# Mutating a nanobody against an OmpR/PhoB-type domain

Target, from an OmpR/PhoB-type domain-containing protein of Cohnella abietis: MELPGLTLDFYVHSVNMGSEPIFLSKKEFSLLSYMAQNVNRAVSVDALFQLIWGTESLEDTRTVAVHISNLRKKIEVDPANPERIVTIWGTGYMLVARSALQA

Starting nanobody: QVQLVESGGGLVQAGGSLRLSCAASGSTSSINQMGWYRQAPGKQRDFLAVITGRGTTVYADSVKGRFTISRDNAKNTAYLQMNSLKVEDTAVYYCAAELKSSTYNLYWGQGTQVTVSS

The site centers on a target strand bearing Thr87 and Ile88, flanked by loops carrying Glu83 and Trp89. The binder's CDR2 loop hydrogen-bonds to target Glu83 through Thr52, Thr56 and the Arg54 backbone. Binder Gln33, in CDR1, bonds to the target Thr87 backbone, while framework and CDR3 side chains surround target Trp89.

All structures and binding outcomes here are predicted, not measured. Numbering is sequential along each chain. Each variant carries mutations in the binder and is compared with the template, the best design so far.

## Asparagine 32 to tyrosine, glutamine 33 to leucine

Predicted affinity for this CDR1 pair is essentially unaltered. Tyr32 turns a glancing contact into packing on target Asn81 and Pro82, and hydrogen-bonds to that proline's backbone. Nonpolar Leu33 gives up the bond to target Thr87. Gain and loss may cancel, and the template stays.

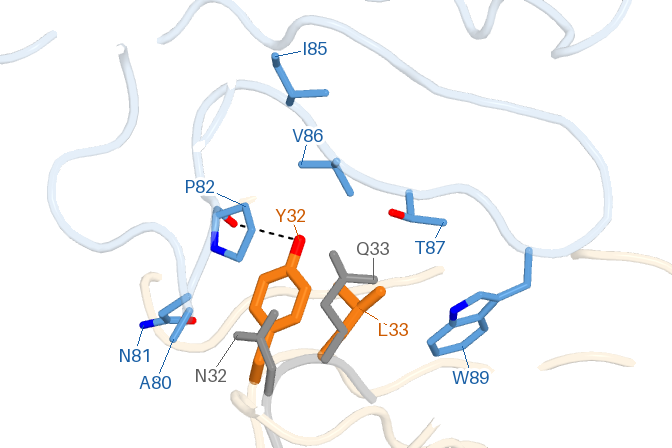
Asparagine 32 to tyrosine and glutamine 33 to leucine near target Pro82 and Thr87, with old side chains gray, new ones orange and target residues blue. Here and below, any dashes link polar atoms that lie close in one sampled model; the text goes by what most predictions agree on, which may be fewer bonds.

## Asparagine 32 to aspartate, glycine 53 to glutamate

These mutations are predicted to be unfavorable for binding. Both original residues only brush the target, yet the variant has no reliable docked arrangement and is discarded. Negative charge added near target Glu83 may be repulsive.

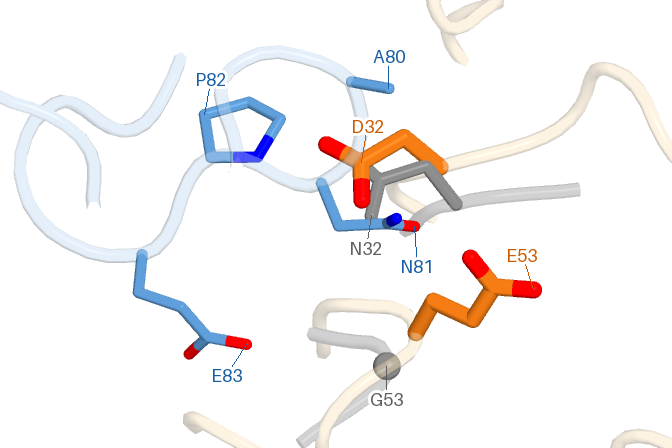
Asparagine 32 to aspartate and glycine 53 to glutamate beside target Ala80 through Glu83.

## Threonine 52 to serine, tyrosine 104 to isoleucine

Introducing this pair is expected to lower binding. Serine keeps a hydroxyl but lacks the methyl that may help Thr52 sit against target Glu83. Isoleucine removes a CDR3 ring that rests on target Ala65 and Trp89. With no dependable model of the complex, either could be responsible.

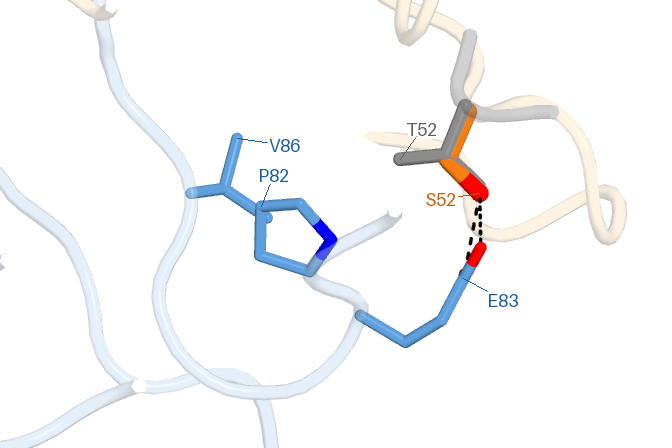
Threonine 52 to serine near target Pro82, Glu83 and Val86.

## Glutamine 33 to valine, valine 58 to leucine, serine 102 to threonine

Predicted binding worsens with these mutations. Valine cannot make Gln33's side-chain hydrogen bond, and leucine enlarges a CDR2 residue already packed against target Ile88 and Met94. Ser102 has no lasting contact to lose. The variant's placement is uncertain, leaving the cause open.

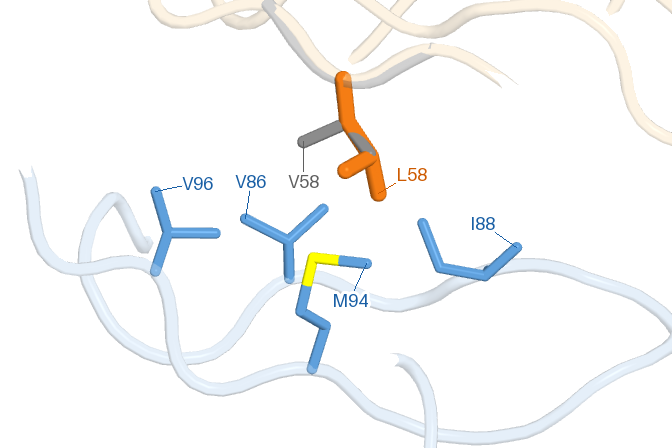
Valine 58 to leucine, laid onto the template's pose, near target Val86, Ile88, Met94 and Val96.

## Threonine 52 to lysine, arginine 54 to serine

Predicted affinity for this CDR2 pair is compromised. Both original residues pack against and hydrogen-bond to target Glu83, and no convincing complex emerges without them. Lysine complements glutamate in charge, but may be too long to replace a short, close-fitting hydroxyl donor.

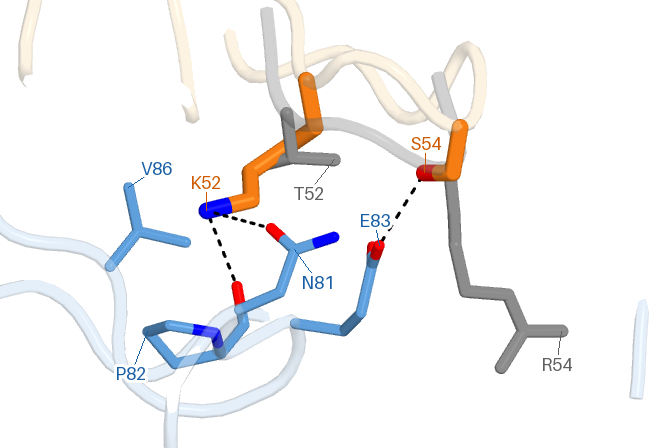
Threonine 52 to lysine and arginine 54 to serine around target Glu83.

## Serine 101 to threonine, tyrosine 104 to tryptophan, leucine 106 to valine

These CDR3 mutations are predicted to favor binding. Position 104 leaves target Ala65 and Trp89 for target Pro82, whose ring suits an aromatic partner. Val106 keeps the contact with target Trp89, position 101 remains unengaged, and binder Lys100 gains a hydrogen bond to target Asn81. Better seating of the loop may explain the gain. All three mutations enter the template.

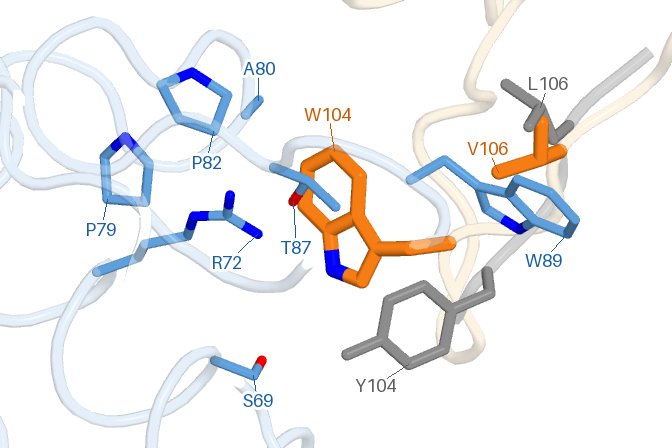
Tyrosine 104 to tryptophan and leucine 106 to valine, with target Pro82, Thr87 and Trp89.

## Valine 58 to isoleucine, glutamate 98 to threonine

Introducing these mutations is expected to weaken binding. Ile58 extends its packing from target Met94 to Val86 and Val96, but the shorter Thr98 loses glutamate's hydrogen bond to target Thr87. The binder shifts: Lys100 trades its bond to target Asn81 for contact with Ala80, and Trp104 leaves target Pro82. These CDR3 losses apparently outweigh the added packing.

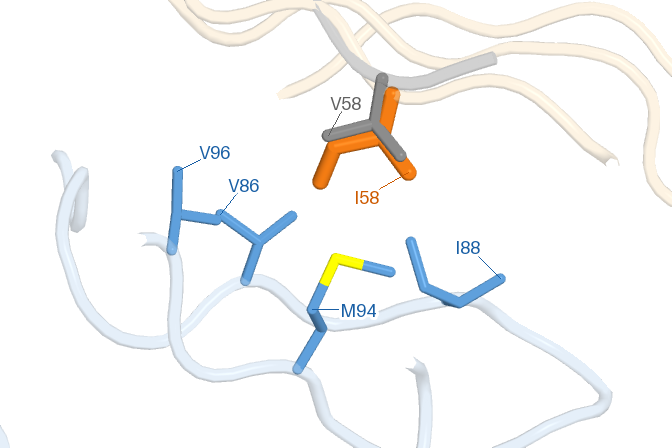
Valine 58 to isoleucine among target Val86, Ile88, Met94 and Val96.

## Glutamine 33 to serine, glycine 53 to lysine

Predicted binding holds steady with this pair. Ser33 no longer reaches target Thr87, Lys53 merely grazes target Asn81, and binder Lys100 loses its hydrogen bond. Perhaps in compensation, binder Asn32 settles against target Asn81 and Pro82 and bonds to the proline's backbone. The template is unchanged.

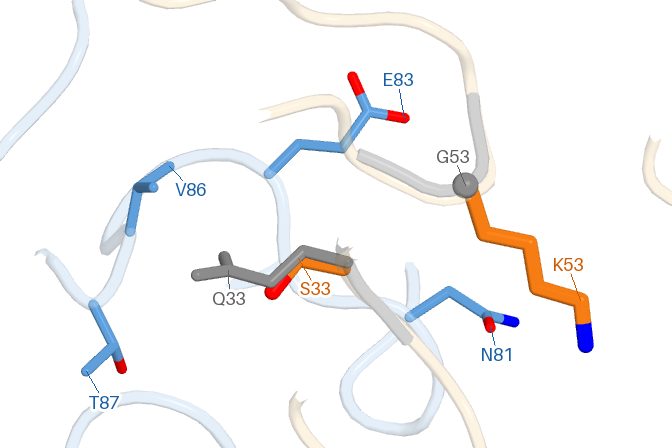
Glutamine 33 to serine and glycine 53 to lysine near target Asn81, Glu83 and Thr87.

## Asparagine 32 to methionine, lysine 100 to threonine, tryptophan 104 to glutamate

Predicted affinity for this variant is about the same. Glu104 abandons target Pro82, but as the binder shifts, the flexible, nonpolar Met32 covers that proline and target Arg72. Thr100 rests on target Ala80 instead of bonding to Asn81, and binder Glu98 packs against target Thr87. The exchange seems even, and is not carried forward.

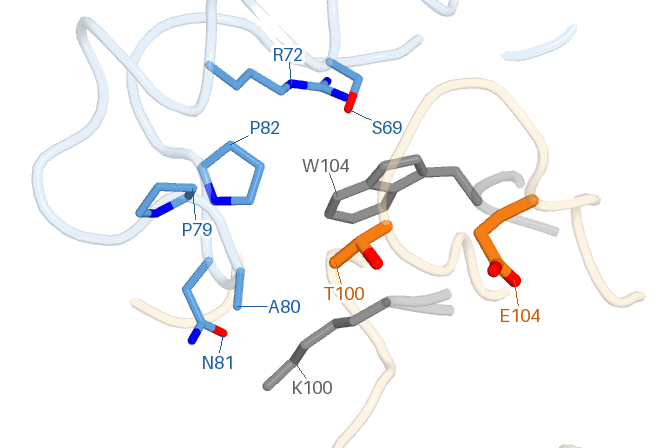
Tryptophan 104 to glutamate and lysine 100 to threonine near target Ala80, Asn81 and Pro82.

## Threonine 52 to alanine, arginine 54 to tryptophan, threonine 56 to arginine

This combination is predicted to be strongly unfavorable for binding, and yields no trustworthy complex. It removes both threonine hydroxyls that bond to target Glu83 and puts bulky residues beside that carboxylate. Dismantling this polar cluster is a likely cause.

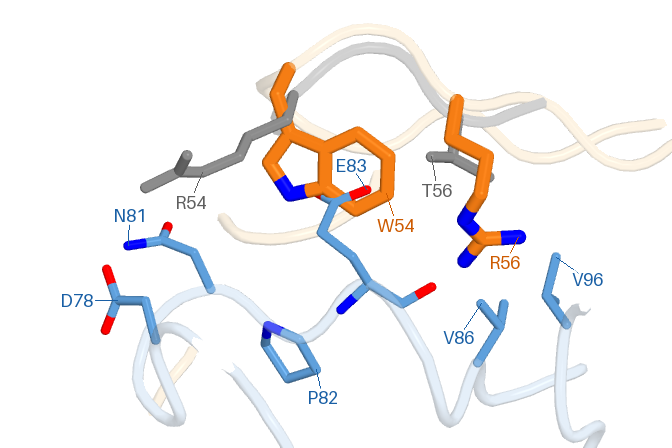
Arginine 54 to tryptophan and threonine 56 to arginine, laid onto the template's pose, near target Glu83 and Val96.

## Asparagine 32 to tryptophan, valine 50 to isoleucine

Introducing this pair is expected to reduce binding. Asn32 lies at the edge of target Ala80 through Pro82, and Val50 just reaches target Val86 and Ile88. Enlarging both leaves the docking unresolved. Crowding is possible, although the earlier variants with tyrosine or methionine at 32 accommodate considerable bulk.

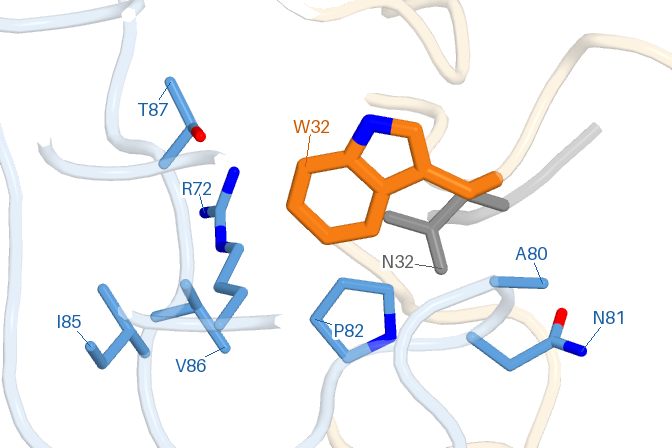
Asparagine 32 to tryptophan near target Arg72, Asn81 and Pro82.

## Alanine 96 to proline, lysine 100 to proline

Predicted binding improves greatly with these CDR3 mutations. Pro96 packs against target Trp89, where alanine makes no lasting contact. Pro100 exchanges the hydrogen bond to target Asn81 for packing on Ala80, which binder Trp104 now also touches. Proline offers a nonpolar ring and restricts the backbone, so it may help preshape the loop. Both prolines join the template.

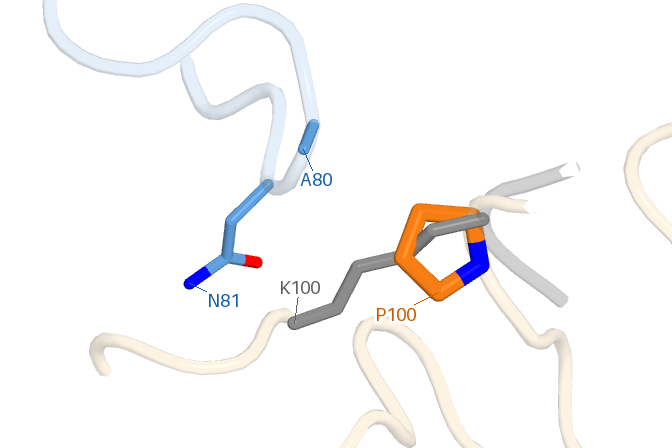
Lysine 100 to proline beside target Ala80 and Asn81.

## Asparagine 32 to histidine, glutamine 33 to tyrosine, glycine 35 to serine

Predicted affinity for this CDR1 variant is improved. Tyr33 leaves target Trp89 and lays its ring on Pro82 and Val86, while preserving the hydrogen bond to the target Thr87 backbone. Position 32 still packs on target Asn81, and now bonds to it through its backbone in place of the earlier bond to target Ala80. Ser35 makes no stable contact.

The binder shifts, bringing Ile31 onto target Asn81, Tyr37 onto target Ile88 and the Gly53 backbone into a bond with target Glu83. Binder Thr56 loses its bond to that glutamate, and both new prolines lose their packing. Closer CDR1 contact plausibly outweighs these losses, and the variant becomes the template.

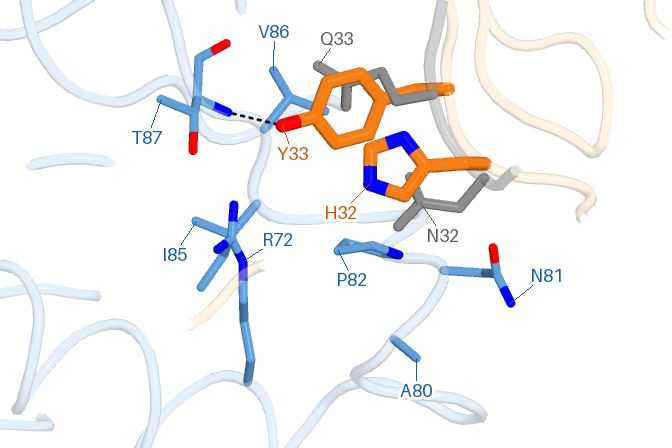
Glutamine 33 to tyrosine and asparagine 32 to histidine, with the old binder laid onto the new pose, near target Asn81, Pro82, Val86 and Thr87.

## Glutamate 98 to leucine, serine 102 to histidine, asparagine 105 to serine

These CDR3 mutations are predicted to be unfavorable for binding. Although hydrophobic, Leu98 fails to keep glutamate's packing on target Trp89, and neither His102 nor Ser105 engages the target. Binder His32 gains a hydrogen bond to target Asn81, but Ile31 and Tyr37 lose contact with target Asn81 and Ile88, respectively, suggesting a looser fit.

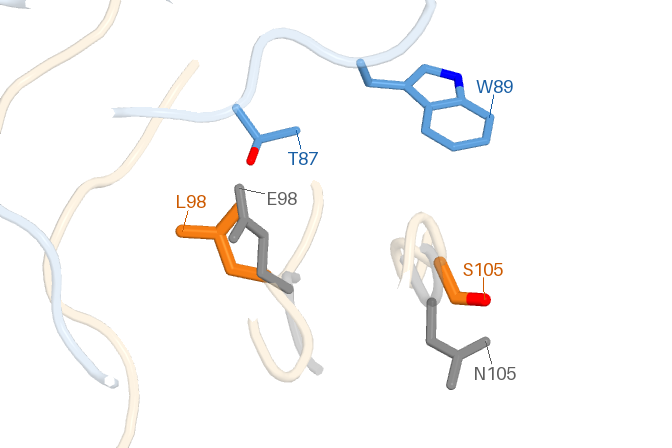
Glutamate 98 to leucine and asparagine 105 to serine near target Thr87 and Trp89.

## Tyrosine 33 to isoleucine, arginine 54 to histidine, valine 106 to asparagine

Introducing these mutations is expected to lower binding. Ile33 still packs on target Pro82 and Val86 but cannot hydrogen-bond to Thr87. His54 and Asn106 retain their contacts with target Glu83 and Trp89. Binder Ile31 slips off target Asn81, His32 loses its backbone bond there, and Tyr37 leaves target Ile88, so the missing hydroxyl may matter beyond its own bond.

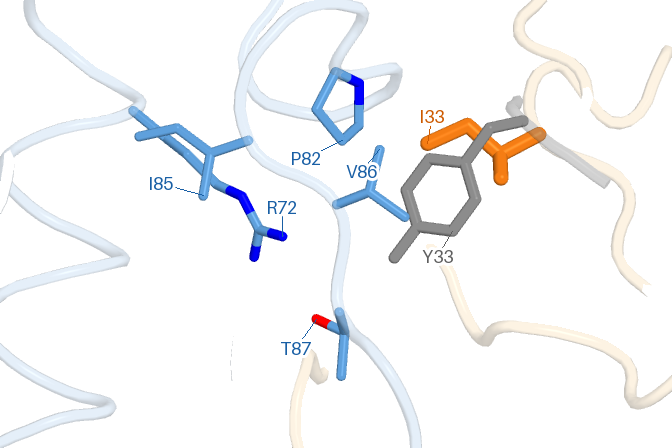
Tyrosine 33 to isoleucine near target Pro82, Val86 and Thr87.

## Tyrosine 33 to phenylalanine, arginine 54 to isoleucine, serine 102 to threonine

Predicted binding worsens in this variant. Phe33 packs on target Pro82, Val86 and Thr87 without the hydrogen bond, and the same Ile31 and His32 contacts disappear. Ile54 keeps the target Glu83 contacts and adds a backbone bond to target Arg98; position 102 stays unengaged. The hydroxyl is again implicated, though arginine's charge is lost too.

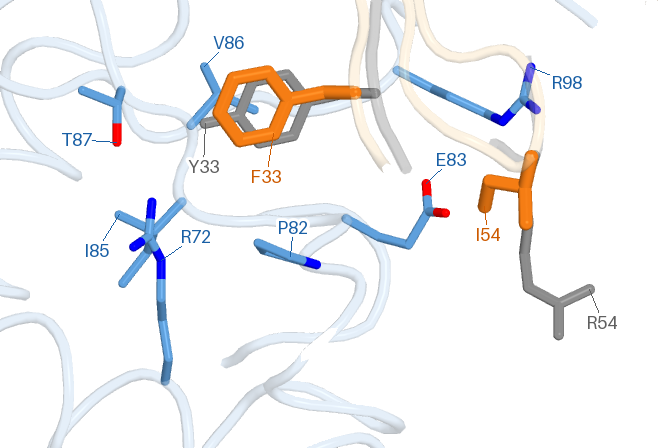
Tyrosine 33 to phenylalanine and arginine 54 to isoleucine, with target Pro82, Glu83, Thr87 and Arg98.

## Tyrosine 33 to glutamine, arginine 54 to glycine, tryptophan 104 to tyrosine

Predicted affinity for this combination is severely compromised. Gln33 keeps the bond to target Thr87 and the packing on Val86 but uncovers Pro82. Gly54 bonds to target Glu83 through its backbone, with no side chain to pack there. Tyr104, like tryptophan, rests on target Ala65. These hydrogen bonds survive, so lost packing may be the cost.

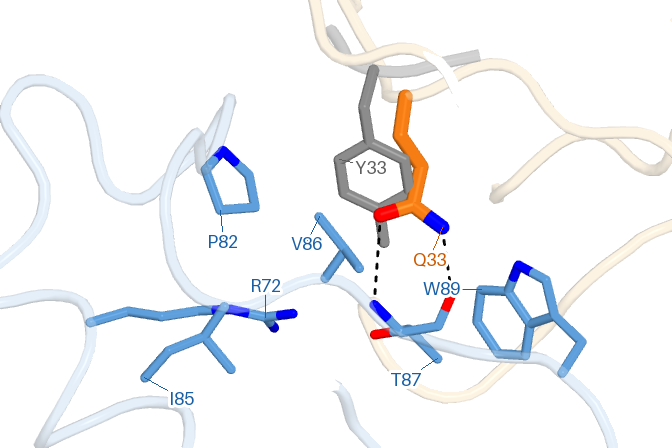
Tyrosine 33 to glutamine near target Pro82, Val86 and Thr87.

## What the predictions favor

The best design carries His32, Tyr33, Ser35, Pro96, Pro100, Thr101, Trp104 and Val106. It has a confidently modelled interface and is predicted to bind far better than the starting nanobody.

Final sequence: QVQLVESGGGLVQAGGSLRLSCAASGSTSSIHYMSWYRQAPGKQRDFLAVITGRGTTVYADSVKGRFTISRDNAKNTAYLQMNSLKVEDTAVYYCPAELPTSTWNVYWGQGTQVTVSS

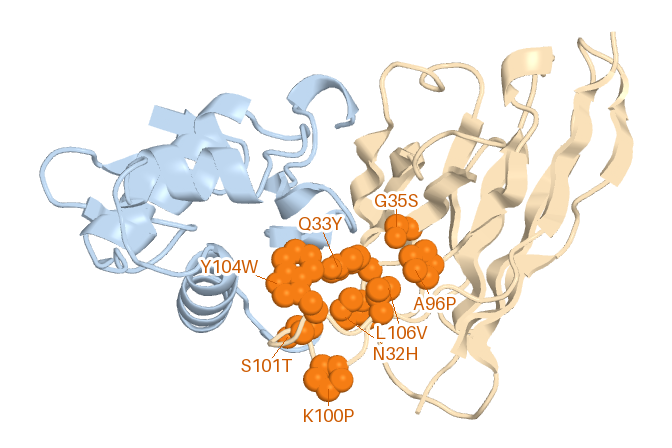
The final complex, with the target pale blue, the binder pale orange and side chains that differ from the start as orange spheres.

Because mutations come in groups, individual preferences remain inferences. The predictions favor tyrosine at binder position 33, combining a ring for target Pro82 and Val86 with a hydroxyl for the Thr87 backbone. Beside it, binder Ile31 and His32 hold target Asn81. Target Glu83 favors a short hydrogen-bond donor at binder 52, backbone bonds from 53 and 54, and a long side chain at 54, where arginine is retained.

Target Trp89 favors enclosure by binder Tyr37, Glu98, Val106 and Trp108. Binder Phe47 and the compact Val58 cover the nonpolar patch around target Ile88, Met94 and Val96, while binder Asp61 forms a salt bridge with target Arg41. In CDR3, the predictions favor the prolines at 96 and 100, perhaps for loop shape, since their direct contacts do not persist.

They argue against adding acids near target Glu83, replacing binder Thr52 or Glu98, enlarging binder Val58, and giving up either the ring or the hydroxyl of binder Tyr33.